# Substitutions in a minibinder against a PASTA domain-containing protein

Target, a PASTA domain-containing protein from an Acidobacteriota bacterium (possibly a single domain of it): MRARVPVPDQQASIPTPSQTVSTSPSAVTSGTVVLDVEQGGIVVPSFSGKSVRSSIELAQSSGLDLEVVGSGVAQDQSPPAGARVVNGTRIKVRFGR

Starting minibinder, 91 residues: SFLLELARRLFRRMLRRMRREMPEEFRREMAESVIEFYLDLLRRIREGPEEITEREVRENFEDYWYYLNFKYRRWRRRLRRARGEGGEEEQ

The site spans a target helix (V52, R53, I56, Q60), a strand (D65 to V69) and the following loop (G70 to G72), with target R90 and R97 nearby. In the starting design, our first baseline, binder helix 3 makes most of the contacts and helix 2 reaches the loop.

All structures and binding effects here are computed, not measured. Target residues are labeled as such; all other residues, and all substitutions, belong to the binder.

## 1. K to E at position 71

K71, in helix 3, forms a salt bridge with target D65 and a hydrogen bond to the target L66 backbone, while sitting near the like charge of target R90.

Predicted affinity decreases, and the baseline stays. E71 pairs with target R90 but gives up the lysine's bonds, and F70 loses contact with target D65 and L66. The new pair, even with added helix 2 contacts at the target loop, apparently cannot compensate.

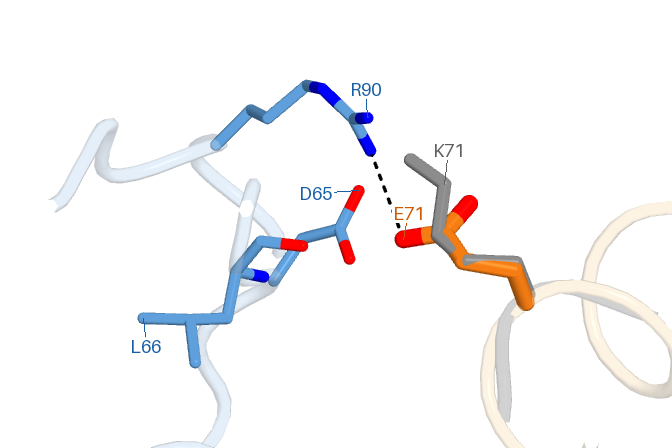
K to E at position 71, with the old binder laid onto the new pose, the old side chain gray, the new one orange, and target D65, L66 and R90 blue. Dashes in these pictures mark polar contacts in a single prediction; the description keeps to bonds found in a majority of the models.

## 2. Y to K at position 67

Y67, in helix 3, rests against target I56, E67 and V68 and hydrogen-bonds to the target backbone at L66 and V68.

The mutant scores far below the baseline and is dropped. It cannot be placed reliably on the target, so its contacts are unknown. A flexible, charged chain probably replaces the ring poorly on this partly hydrophobic surface.

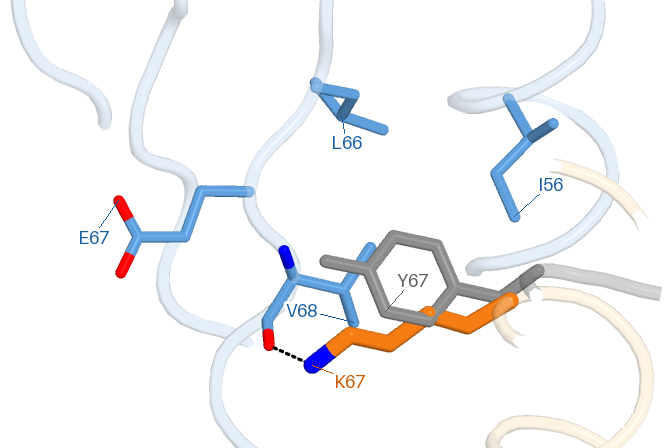
Y to K at position 67, with target I56, L66, E67 and V68.

## 3. R to N at position 44, E to S at position 62

R44, in helix 2, hydrogen-bonds to target S71 and lies near positively charged target R97. E62, in helix 3, makes no consistent contact.

The pair gives a predicted gain and becomes the baseline. N44 keeps the bond to target S71, and S62 grazes target R53. Relief of repulsion from target R97 is a plausible reason, although neither substitution is tested alone.

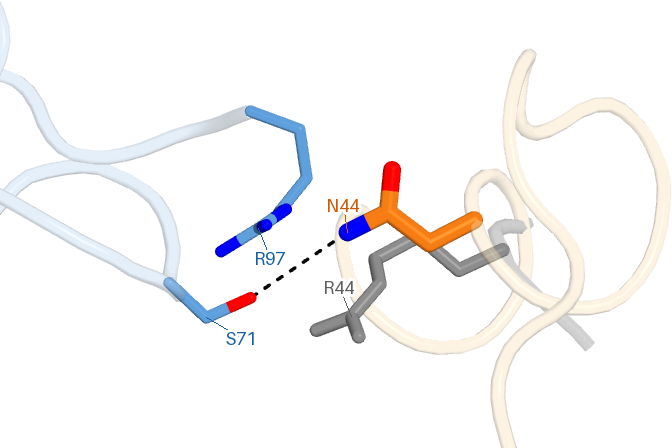
R to N at position 44, with target S71 and R97.

## 4. D to Q at position 40, D to I at position 63

D40, in helix 2, only brushes target G70 and S71. D63, in helix 3, contacts target V52 and forms a salt bridge with target R53.

The calculation strongly disfavors this mutant, and neither substitution is kept. Q40 lies against target G70, while I63 still meets target V52 but cannot form the salt bridge. That missing charge pair is a likely cost, though Q40 may contribute.

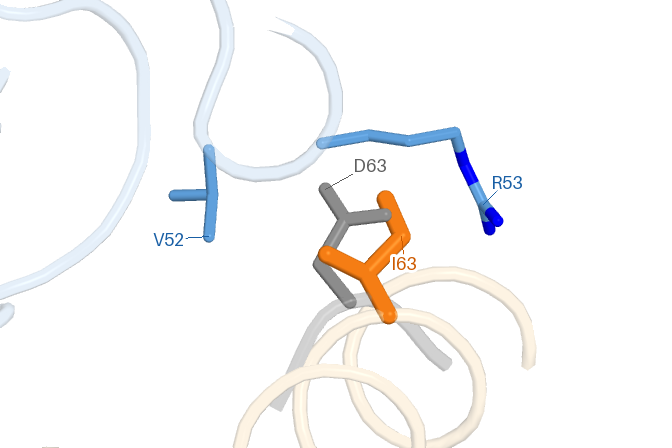
D to I at position 63, with target V52 and R53.

## 5. K to E at position 71

In the baseline carrying N44 and S62, K71 still bonds to target D65 and the target L66 backbone, close to target R90.

The predicted loss is large, so K71 stays. E71 bridges to target R90 but faces the negative charge of target D65. R74 now lies near target R90, and F70 leaves target L66. Complementing the target's aspartate seems to matter more than complementing its arginine.

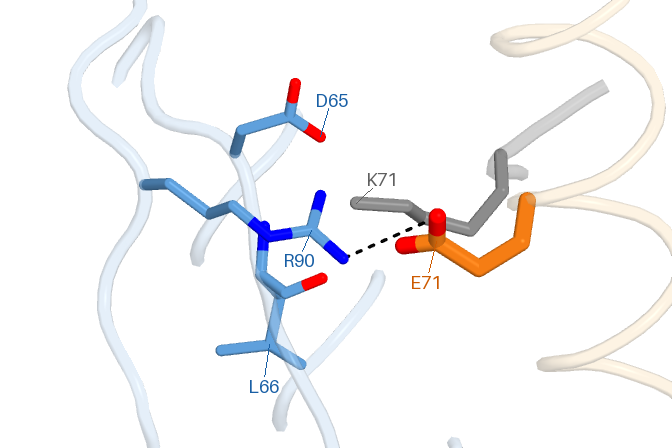
K to E at position 71, with target D65, L66 and R90.

## 6. Y to H at position 67

In this baseline, Y67 covers target I56, E67 and V68 and hydrogen-bonds to the target V68 backbone.

Predicted affinity decreases sharply, and the baseline holds. H67 touches the same residues without the backbone bond, while D40 gains a bond to the target G70 backbone. The smaller, more polar ring probably cannot match the reach of the tyrosine hydroxyl.

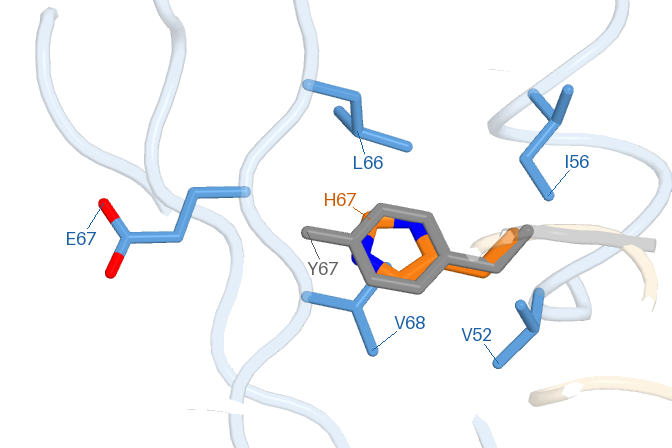
Y to H at position 67, with target V52, I56, L66, E67 and V68.

## 7. Y to V at positions 66 and 67

Y66, in helix 3, leans on target R53 and I56. Its neighbor Y67 spans target I56 and the target strand.

This mutant scores far below the baseline and is set aside. No dependable binding geometry emerges. Valines may be too short to cover the surface, and they suit helices less well, but the two positions cannot be separated here.

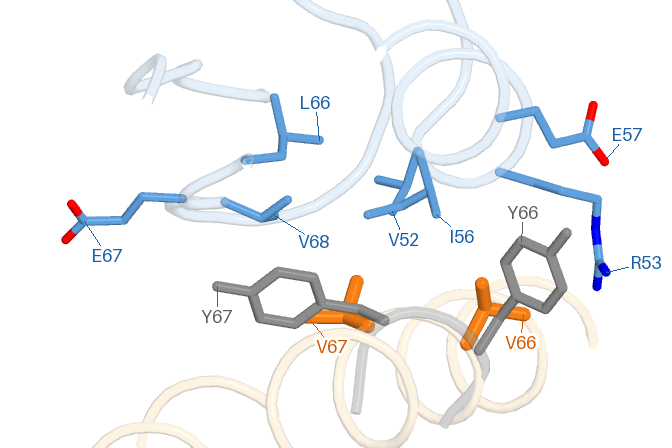
Y to V at positions 66 and 67, with target residues including R53, I56, E67 and V68.

## 8. Y to H at position 66, R to E at position 74

Y66 contacts target R53 and I56. R74, further along helix 3, lies against target D65 in a salt bridge.

A large predicted loss follows, leaving the baseline unchanged. H66 retains the tyrosine's partners, but E74 has no stable contact and Y67 loses target I56. Charge reversal near target D65 is a likely cause, though the histidine may share responsibility.

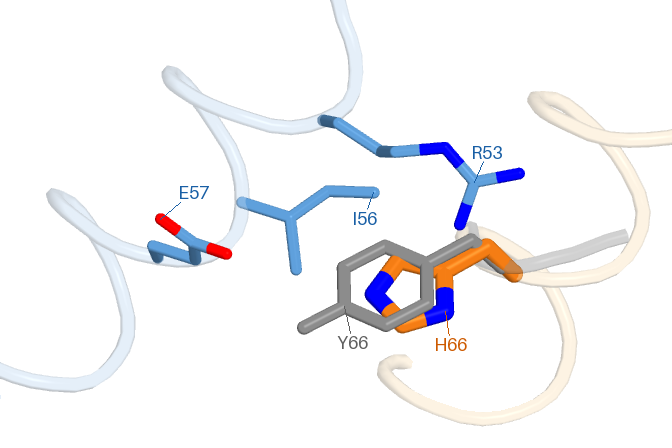
Y to H at position 66, with target R53, I56 and E57.

## 9. Y to N at position 67

Y67 combines ring contacts at target I56, E67 and V68 with its bond to the target V68 backbone.

Asparagine is heavily disfavored by the calculation and is not kept. N67 touches target I56 and bonds to the target L66 backbone, but misses target E67 and V68. F70 also loses target I56 and L66. A backbone hydrogen bond without the ring appears insufficient.

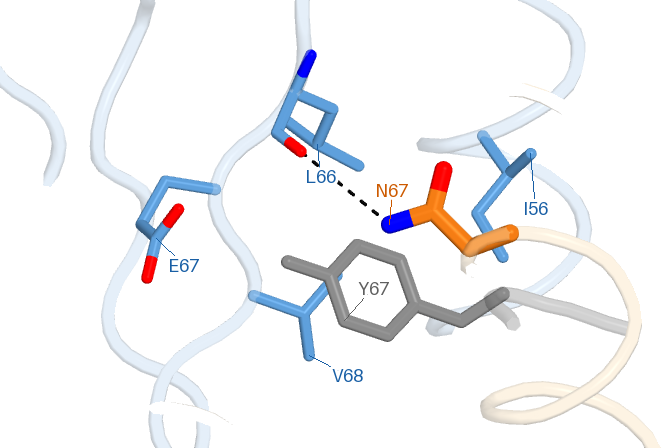
Y to N at position 67, with target I56, L66, E67 and V68.

## 10. F to Y at position 70

F70, in helix 3, nestles among target I56, Q60, D65 and L66.

Predicted affinity is essentially unchanged, and the baseline keeps F70. Y70 preserves the packing, except at target D65, and adds hydrogen bonds to the target backbone at L64 and L66. Those bonds may only repay the cost of taking the hydroxyl out of water.

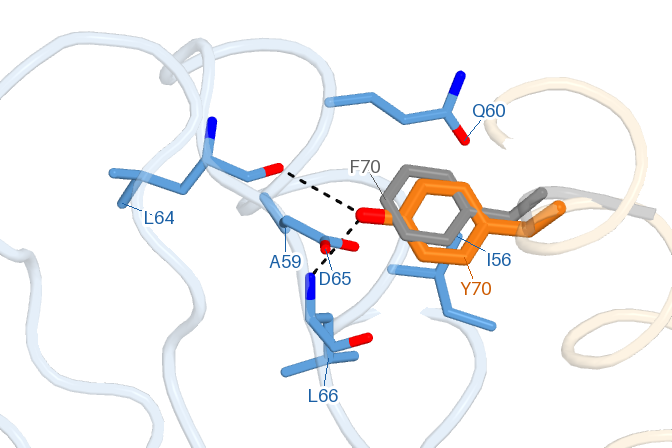
F to Y at position 70, with target I56, A59, Q60, L64, D65 and L66.

## 11. R to H at position 73

R73, in helix 3, hydrogen-bonds to target Q60.

The mutant scores about level with the baseline, which retains R73. H73 makes no lasting target contact, suggesting that the original bond is worth little, perhaps because water competes for it.

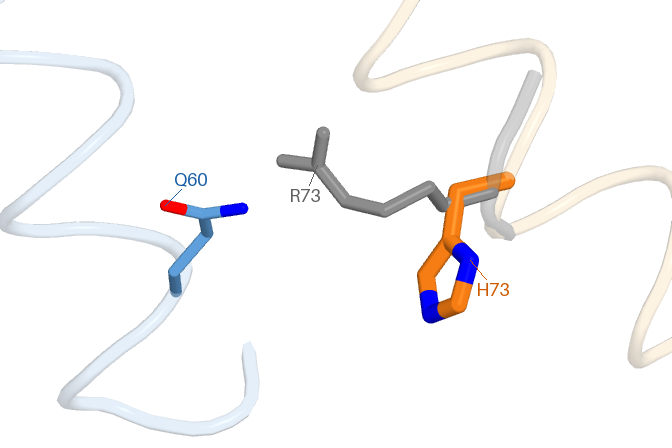
R to H at position 73, with target Q60.

## 12. K to E at position 71, R to L at position 73

K71 engages target D65 and the target L66 backbone, while R73 reaches target Q60.

Predicted affinity decreases greatly, and both substitutions are discarded. E71 sits near target D65 with no offsetting salt bridge, and L73 has no steady partner. F70 loses target L66, although N60 gains a bond to the target G72 backbone. Since E71 alone gives a large predicted loss in mutant 5, it probably dominates here.

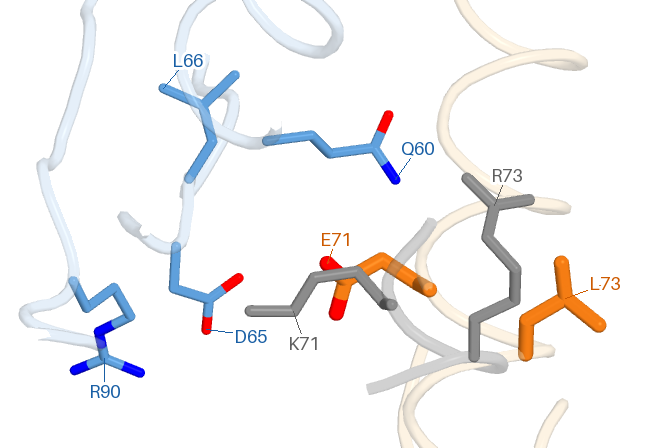
K to E at position 71 and R to L at position 73, with target Q60, D65, L66 and R90.

## 13. D to S at position 40

D40 faces the target loop from helix 2, making only glancing contact with target G70 and S71.

The calculation favors serine, and S40 joins N44 and S62 in the baseline. It fits against target G70 and hydrogen-bonds to the backbone and side chain of target S71. Further bonds link the L41 backbone to target S71, N44 to the target S71 backbone, and N60 to the target G72 backbone. A small, neutral hydroxyl side chain likely lets the helix settle against the loop.

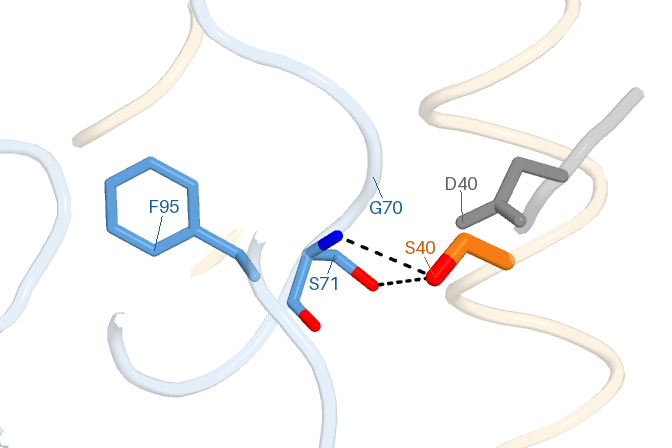
D to S at position 40, with target G70, S71 and F95.

## 14. D to N at position 63

D63 now touches target V52 and R53, forming a salt bridge with the latter.

The result is a predicted loss, so D63 remains. N63 keeps the packing but lacks the salt bridge. Because the side chains are similar in shape, this points to the negative charge as the useful feature, consistent with mutant 4.

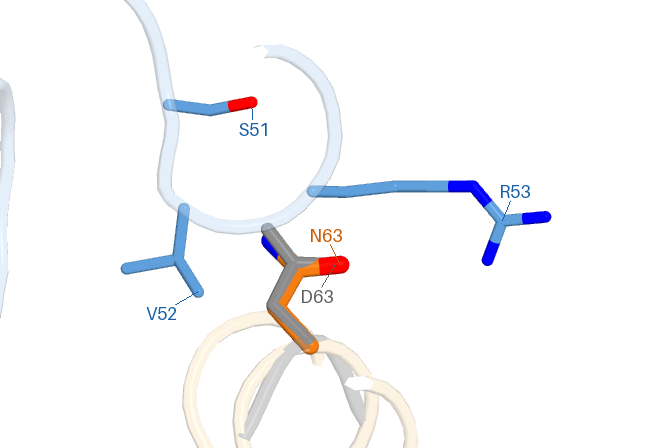
D to N at position 63, with target S51, V52 and R53.

## 15. N to Y at position 44, S to D at position 62

N44 bonds to the backbone and side chain of target S71 and contacts target R97. In this baseline, S62 hydrogen-bonds to target R53.

The pair scores far below the baseline and is not carried forward. Y44 keeps only target R97, D62 merely skims target R53, and D63 loses its packing there. Lost hydrogen bonds at either position could account for the result.

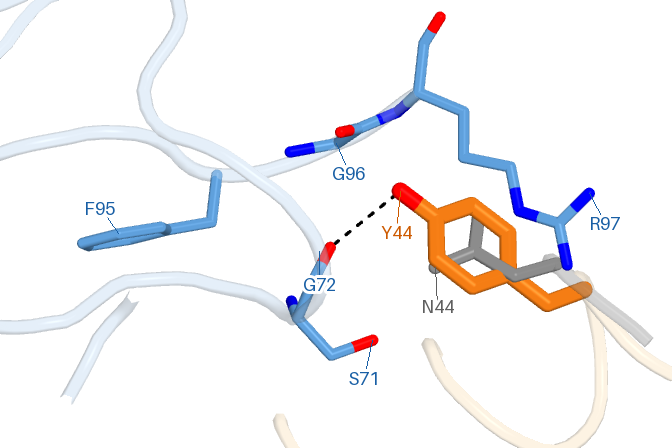
N to Y at position 44, with target S71, G72, F95, G96 and R97.

## 16. F to W at position 37

F37, in helix 2, sits against target S71.

Predicted affinity decreases, and F37 is retained. W37 scarcely reaches target G70 and S71. S40 and N44 lose their bonds to the target S71 backbone, and the L41 backbone loses its bond to that residue. The larger ring seems to disturb the fit of the helix against the loop.

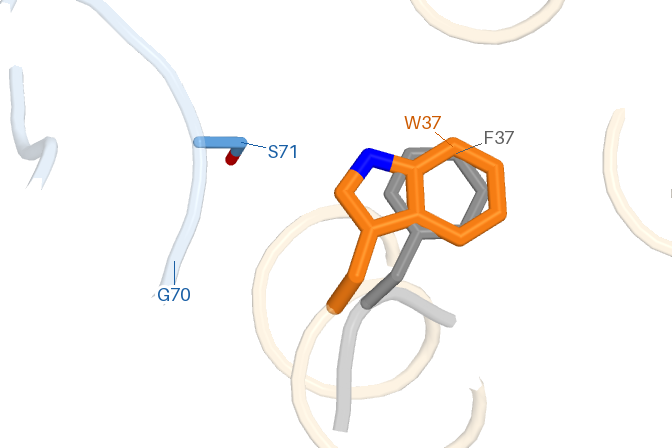
F to W at position 37, with target G70 and S71 and the old binder laid onto the new pose.

## 17. S to L at positions 33 and 40

Both serines lie in helix 2. S33 lightly touches target V68, while S40 contacts target G70 and bonds to target S71.

The predicted loss is large, and the serines stay. L33 meets target E67, but L40 only grazes target V69 and G70. Positions 40, 41 and 44 all lose their bonds to target S71, and new contacts from N60, Y67 and F70 do not compensate. Bulk at position 40 is the likelier cause, although it is not isolated.

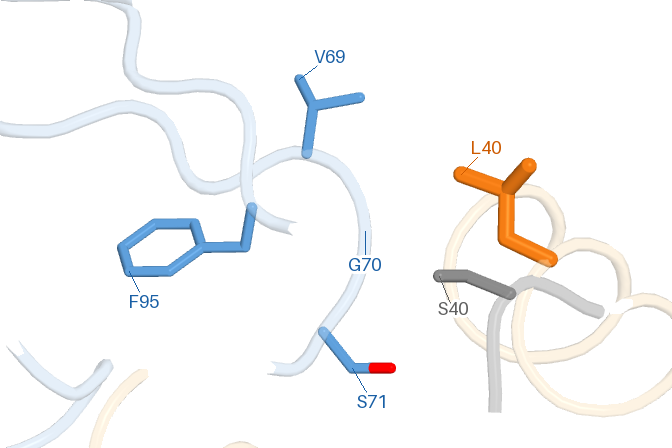
S to L at position 40, with target V69, G70, S71 and F95.

## 18. L to H at position 41

L41, in helix 2, hydrogen-bonds to target S71 through its own backbone.

The calculation strongly disfavors histidine, and the baseline stands. H41 keeps that bond, and only the link from N60 to the target G72 backbone disappears. The contacts do not readily explain so large an effect; leucine may support the binder's own fold.

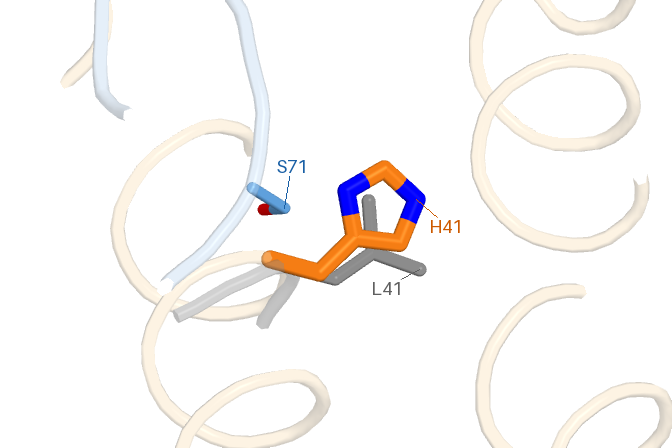
L to H at position 41, with target S71.

## The final design and what the target wants

The best design is mutant 13: SFLLELARRLFRRMLRRMRREMPEEFRREMAESVIEFYLSLLRNIREGPEEITEREVRENFSDYWYYLNFKYRRWRRRLRRARGEGGEEEQ

It carries D to S at position 40, R to N at position 44 and E to S at position 62. Together they give a large predicted gain over the start, with a confidently modelled interface.

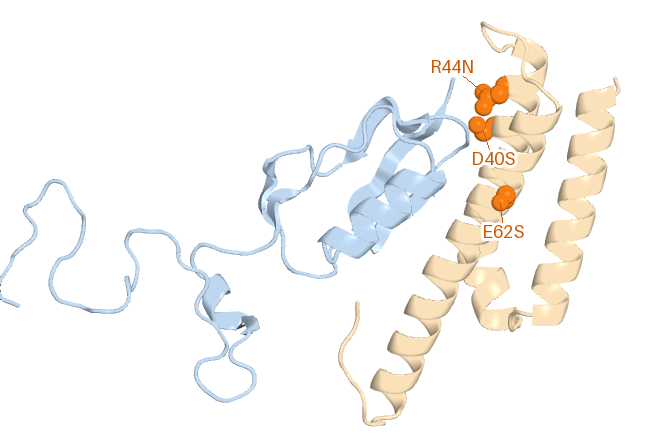
The final complex, with the target pale blue, the binder pale orange, and the side chains that differ from the start as orange spheres.

Along the target helix and strand, the predictions favor an aromatic face of Y66, Y67 and F70 around target I56. Position 67 prefers tyrosine, which offers both a broad ring and a hydroxyl that reaches the target backbone. Position 70 accepts F or Y, while Y66 is never tested alone.

Around these rings, the predictions favor matched charges: an acid at position 63 for target R53, lysine at 71 for target D65, and probably arginine at 74 for the same partner. Acid at 71 is disfavored even when it pairs with target R90. Position 73 tolerates histidine and the loss of its hydrogen bond.

At the target loop, the predictions favor compact, neutral hydrogen-bonding side chains: serine at 40 and, on evidence from paired substitutions only, asparagine at 44. They also favor keeping F37 and L41, and avoiding added bulk at positions 37, 40 and 44 that could break the hydrogen-bond network around target S71.